# Nanobody design against a bacterial toxin

The target is the toxin component of a bacterial toxin-antitoxin system.

Target sequence: MEFEFDSNKSAINKTKHGIDFIEAQKLWTDVNRIEISARTEDEARFLVIAKIADKHWSGVITYRNDKIRIISVRRSRNEEVKIYES

Starting nanobody, numbered sequentially along the chain: QVQLVESGGGLVQAGDSLRLACAASGIELRLYAIGWFRQAPGKEREYIARISFSGGITYYADSVKGRYTISRDNAKNTAYLQMNSLKPEDTANYYCAATSIFSSRAGEEIYEYWGQGTQVTVSS

In silico complex, binder last:
């Protein structure tokens, strides 16, 4: 499983949301993670809802050349937690 | 307008292999996770295999693990189920289904589109 991301956006994400895109790769160790297609007209995007320890995180990603491109990651909203726990 | 059409079923003998195909129209399968289900006469429908949007992650029911392989070709808008070492207890109507959600734990309730089924009969 290979990841890619913009290093400047990763740093901004850490400042804003408390997680960078290196640490966010731990979302993919959660066997219970949920992936939801975003149904956009652009590049196909997916919402990943997963836990790191006892916290729920939601990541926006796309797939490029057999790599997972991480776009943004934040704490999950209540609705997203409900999807994960249902 | 959305259709999933299963094909490749038939009558085979125990130990044989079959490959089922699920051809989609009216949707882009790359935006959907795919599940395969089967229902034997008088039994509840069984969730037997699922595959993620990109095809990188698969799950199988214990009853078919090691014998069945799910795959997809998003360029052809088609998913597949390769069934090896078939047993009489594999006799069932086989359905493919599509969902915008991929989860290891969700059941058939998340599936939005369903095929009509293709019959597989395995004689001893």
């Amino acid at each position: 499983m290979e990841f890619e991301f913009d290093s400047n956006k990763s740093a901004i994400n850490k400042t804003k949301h408390g997680i960078d895109f290196i640490e966010a790769q731990k979302l993919w160790t959660d066997v219970n993670r949920i992936e939801i297609s975003a149904r956009t007209e652009d590049e196909a995007r997916f919402l990943v809802i997963a836990k790191i320890a006892d916290k729920h995180w939601s990541g926006v990603i796309t797939y490029r050349n057999d790599k997972i491109r991480i776009i943004s990651v934040r704490r999950s909203r209540n609705e997203e937690v409900k999807i994960y726990e249902s | 307008q959305v259709q999933l059409v299963e094909s490749g079923g038939g009558l085979v003998q125990a130990g044989d292999s079959l490959r089922l195909a699920c051809a989609a129209s009216g949707i882009e399968l790359r935006l959907y996770a795919i599940g395969w289900f089967r229902q034997a006469p008088g039994k509840e429908r069984e969730y037997i295999a699922r595959i993620s949007f990109s095809g990188g992650i698969t799950y199988y029911a214990d009853s078919v693990k090691g014998r069945y392989t799910i795959s997809r070709d998003n360029a052809k808008n088609t998913a597949y189920l390769q069934m090896n070492s078939l047993k009489p207890e594999d006799t069932a109507n086989y359905y493919c289904a599509a969902t915008s959600i991929f989860s290891s734990r969700a059941g058939e309730e998340i599936y939005e589109y369903w095929g009509q089924g293709t019959q597989v009969t395995v004689s001893s």

All structures and outcomes here are computed, with each substitution's effect inferred from a predicted interface rather than measured.

## CDR3 and the flanking loops

Round 1 changes F to K at position 102 and R to N at position 105, both in CDR3. F102 packs against target strand residue E35 and pairs with its backbone, while R105 rests on target N32. Predicted binding is sharply reduced. The variant cannot be placed reliably, and the damage cannot be assigned to either substitution alone.

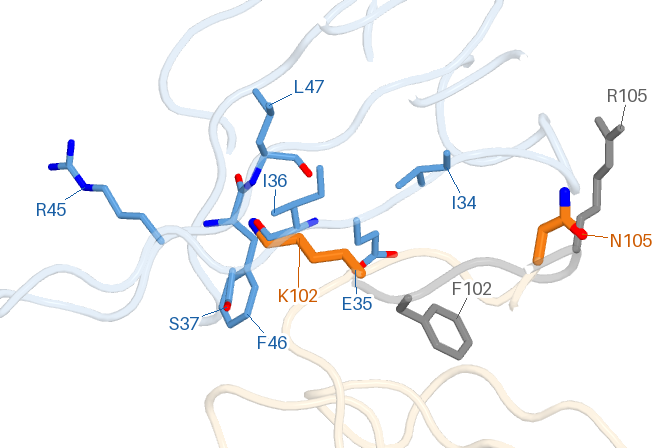
F102K and R105N laid onto the earlier pose near target I34, E35 and I36, with old side chains gray, new ones orange and target residues blue. In every panel, a dashed line is a polar contact in that particular model; the text counts only contacts that most of the models share.

Round 2 tries Y to N at position 59, a CDR2 residue that only grazes target V31. The substitution is predicted to be neutral. N59 makes no lasting contact, suggesting that the tyrosine contributes little.

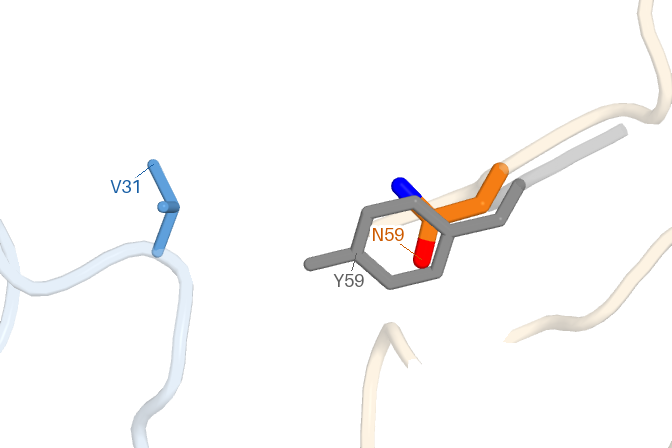
Y59N beside target V31.

Round 3 substitutes L to F at position 31 in CDR1, where leucine hydrogen-bonds to target S37 through the backbone and lies against target A44. Predicted binding is essentially unchanged. F31 keeps these contacts and reaches target R39, apparently without benefit. The starting design remains the current lead.

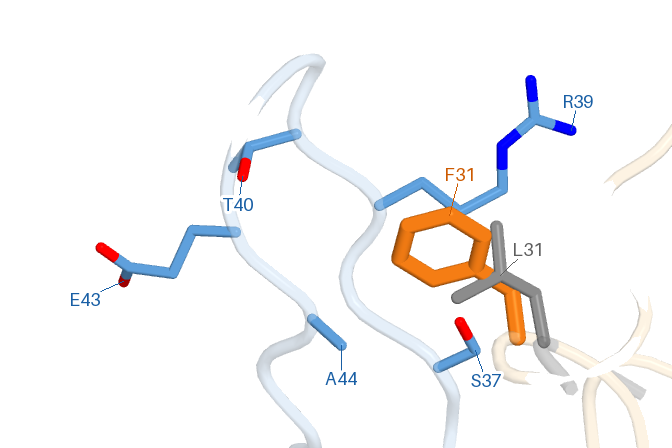
L31F with target S37, R39 and A44.

Round 4 changes S to P at position 104, where the CDR3 serine hydrogen-bonds to the backbone of target V31. This is expected to help, and the variant becomes the current lead. P104 gives up that bond and packs on target N32, which binder R105 stops doing. Proline restricts the backbone, so it may hold the loop in a suitable shape.

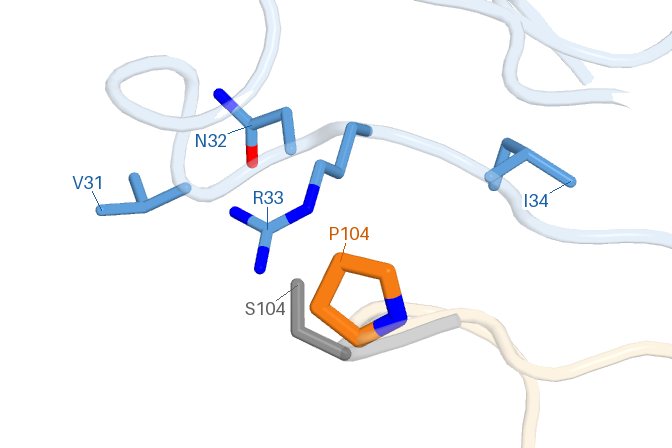
S104P along target V31, N32 and R33.

## Around target R33 and E35

Round 5 makes I to T at position 57, where the CDR2 isoleucine brushes target R33 and E35. The modelled interaction gets stronger, and T57 is carried forward. Threonine keeps the branched shape but adds a hydroxyl, and it now hydrogen-bonds to target R33. A polar group probably suits these charged neighbours better than hydrocarbon does.

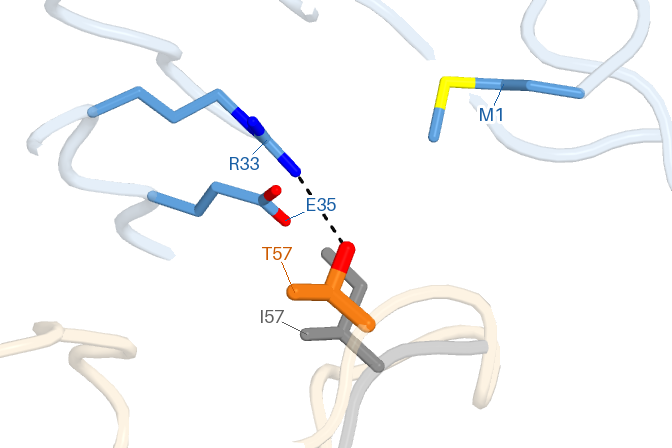
I57T near target R33 and E35.

Round 6 tests F to N at position 102, replacing the ring that lies on target E35 beside their backbone pairing. The change is predicted to be severely deleterious. No dependable binding arrangement emerges. Asparagine can form the same backbone bond in principle, so the missing ring is the likely problem.

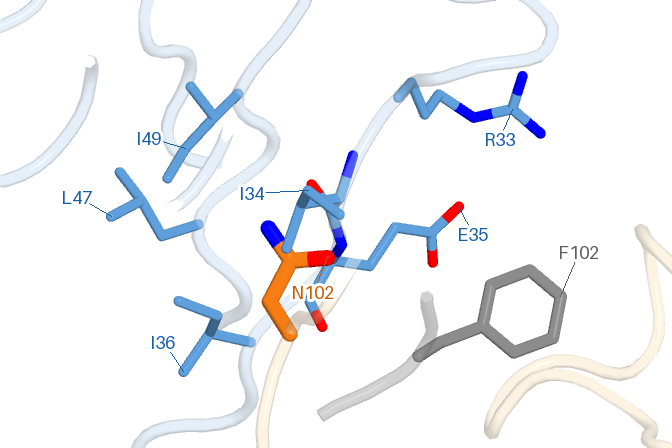
F102N laid onto the earlier pose near target I34, E35 and I36.

Round 7 introduces S to Y at position 52, a CDR2 serine in faint contact with target E35. The modelled interaction gets much weaker. Y52 packs on target R33 and E35 and bonds to the R33 backbone. However, binder F53 leaves target I36, binder F102 stops packing on target E35, and binder Y59 loses a bond that it makes to the target V31 backbone in the current lead. The bulky ring seems to disturb its neighbours.

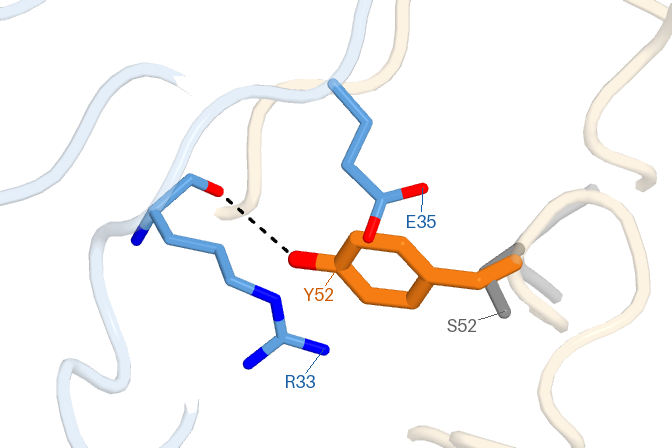
S52Y with target R33 and E35.

Round 8 tries S to G at position 52, removing the side chain that skims target E35. The substitution is predicted to be tolerated, with no gain, and S52 stays. G52 has no persistent contact, and binder R105 loses a bond to the backbone of target S86. Neither the serine nor that bond appears essential.

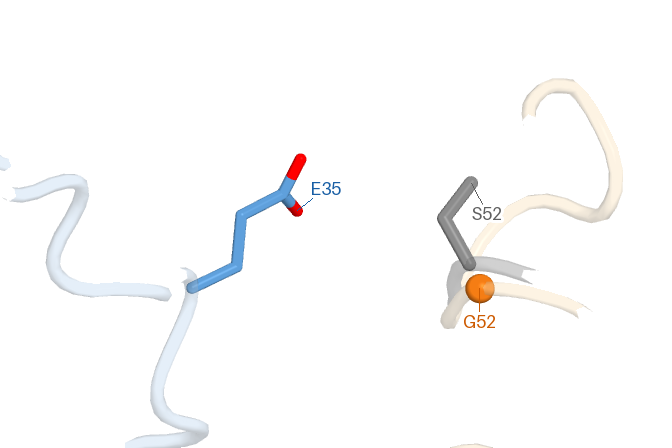
S52G beside target E35.

Round 9 makes S to N at position 52, again replacing the light touch on target E35. Predicted binding is improved, making this the current lead. N52 hydrogen-bonds to target E35 and Y63. Its amide plausibly reaches partners that serine and glycine cannot, without the crowding of tyrosine.

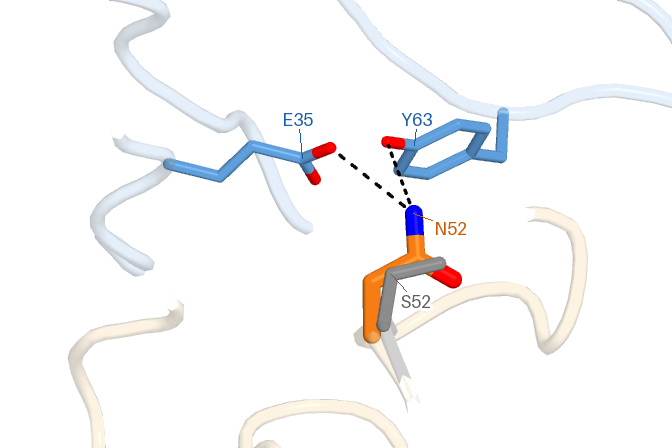
S52N with target E35 and Y63.

## The target strand from E35 to S37

Round 10 substitutes F to M at position 102, where phenylalanine both packs on and pairs with target E35. This is expected to hurt considerably. M102 retains the backbone bond but not the packing. Binder N52 also loses its bond to target E35, and binder F53 slips off target I36. A flexible hydrophobic chain seems a poor replacement for the flat ring, which may also support nearby contacts.

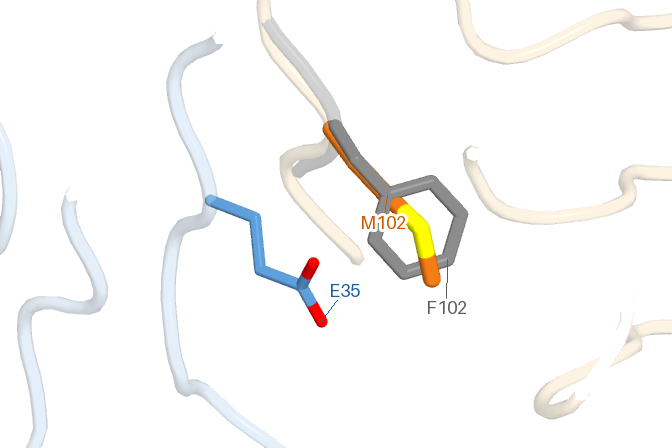
F102M beside target E35.

Round 11 changes F to W at position 53, the CDR2 ring covering target E35, I36, S37 and F46. The substitution is predicted to be highly damaging. Yet W53 keeps all that packing, extends to target Y63 and hydrogen-bonds to target E35. The contacts do not explain the loss, though the larger ring may fit with strain.

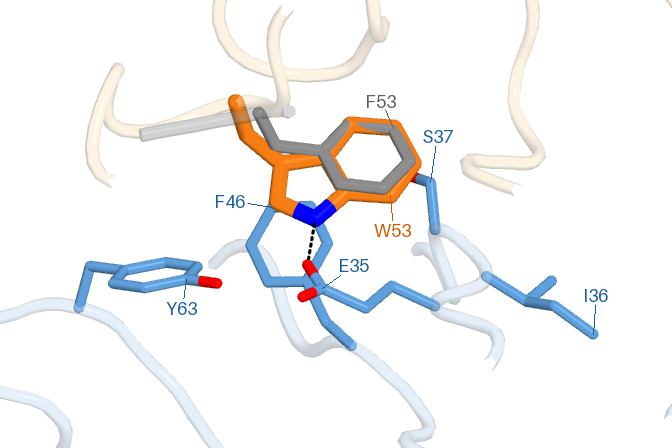
W53 replacing F53 among target E35, I36, S37, F46 and Y63.

Round 12 combines L to F at position 31 with F to Q at position 102. In the current lead, L31 bonds to target S37 and touches target R39 and A44, while F102 packs on and pairs with target E35. Predicted binding is greatly reduced. F31 reproduces the leucine contacts, but Q102 keeps only the backbone bond, and binder N52 loses its bond to target E35. Earlier rounds cast suspicion on Q102, although it is not tested alone.

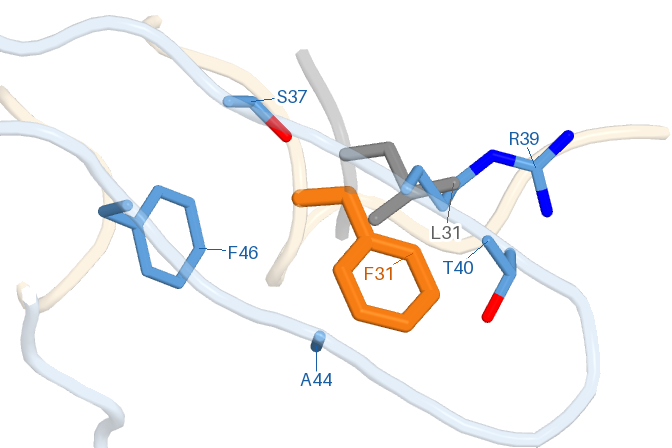
L31F with target S37, R39 and A44.

Round 13 pairs Y to W at position 59 with S to K at position 100. Y59 bonds to the backbone of target V31, and S100 in CDR3 pairs backbone to backbone with target S37. Together they are predicted to be beneficial, and both enter the current lead. W59 has no stable target contact, while K100 preserves the pairing and adds packing on target S37. The long lysine chain may help, but the two effects cannot be separated.

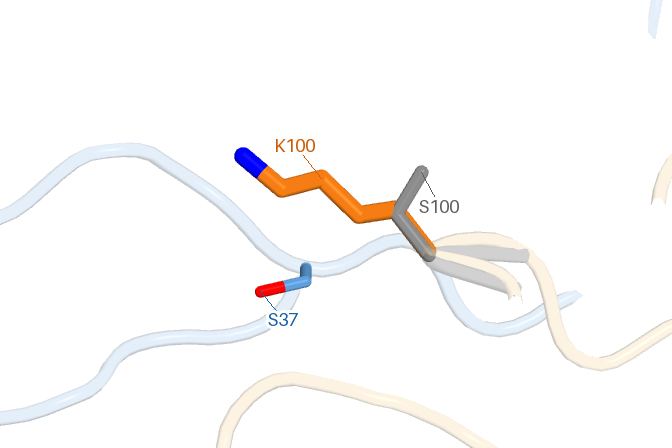
S100K beside target S37.

## CDR1, CDR2 and the surrounding target surface

Round 14 revisits L to F at position 31, where leucine bonds to target S37 and rests on target A44. The modelled interaction stays about the same, so L31 is retained. F31 holds these contacts and adds target R39. As in round 3, this site seems to accept a ring without rewarding it.

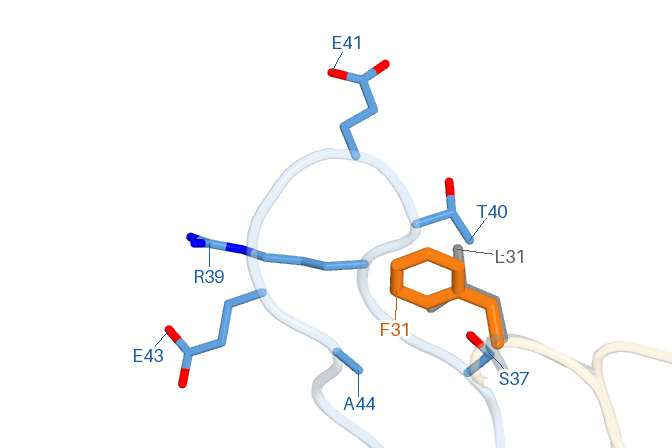
L31F near target S37, R39 and A44.

Round 15 makes S to T at position 54 and R to W at position 105. S54 in CDR2 sits against target Y63, while R105 now hydrogen-bonds to target N32 and the backbone of target helix residue Y84. The pair is expected to hurt badly. The prediction settles on no trustworthy placement. Crowding at target Y63 or loss of the arginine's bonds could be responsible.

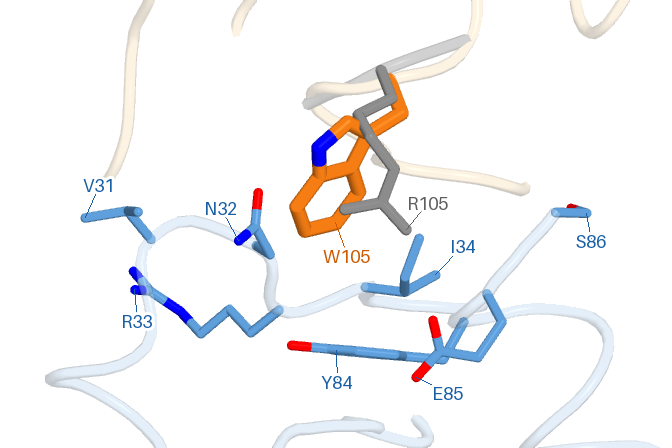
R105W laid onto the earlier pose near target N32, Y84 and E85.

Round 16 tests F to E at position 53, replacing the ring across target E35, I36, S37 and F46. Predicted binding is steeply reduced, and F53 stays. E53 packs only on target F46 and brings a negative charge close to target E35. Lost packing and repulsion probably outweigh the new salt bridge and backbone bond from binder R105 to target E85.

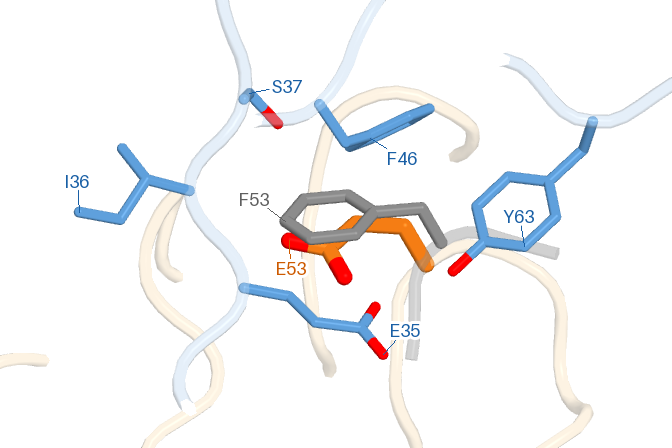
F53E among target E35, I36, S37 and F46.

## What the target wants

The best design is the round 13 lead, carrying N52, T57, W59, K100 and P104. Its modelled interaction is far stronger than the starting design's, and its interface is predicted with confidence.

Final sequence: QVQLVESGGGLVQAGDSLRLACAASGIELRLYAIGWFRQAPGKEREYIARINFSGGTTWYADSVKGRYTISRDNAKNTAYLQMNSLKPEDTANYYCAATKIFSPRAGEEIYEYWGQGTQVTVSS

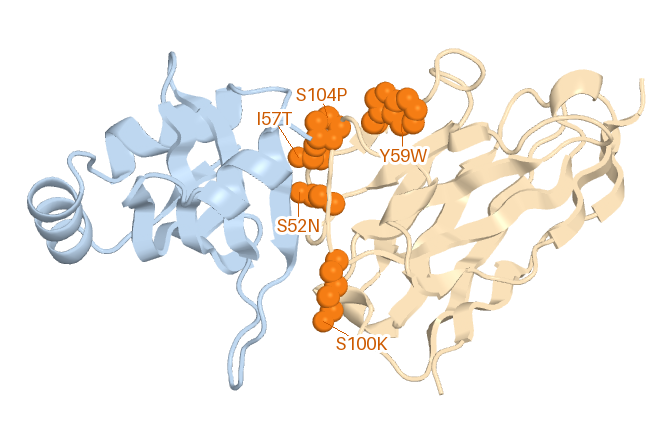
The whole final complex, with the target pale blue, the binder pale orange and side chains that differ from the start shown as orange spheres.

The predictions favor a binder built around the target strand from E35 to S37. Binder positions 100 and 102 pair with its backbone, I101 packs on target I36, and phenylalanines at 53 and 102 cover the strand. Both rings are worth keeping, since every variant replacing either is predicted to bind far more weakly.

Around this core, the predictions favor compact polar side chains on the binder: N52 for target E35 and Y63, and T57 for target R33. Binder P104 suits the target loop at N32. K100 and W59 are supported only as a pair, and S54 and R105 are prudent to retain, though neither is changed alone. Binder position 31 accepts leucine or phenylalanine, and position 59 appears permissive.

The predictions argue against a bulky ring at binder position 52, tryptophan or negative charge at 53, and nonaromatic side chains at 102, even when a replacement brings new contacts.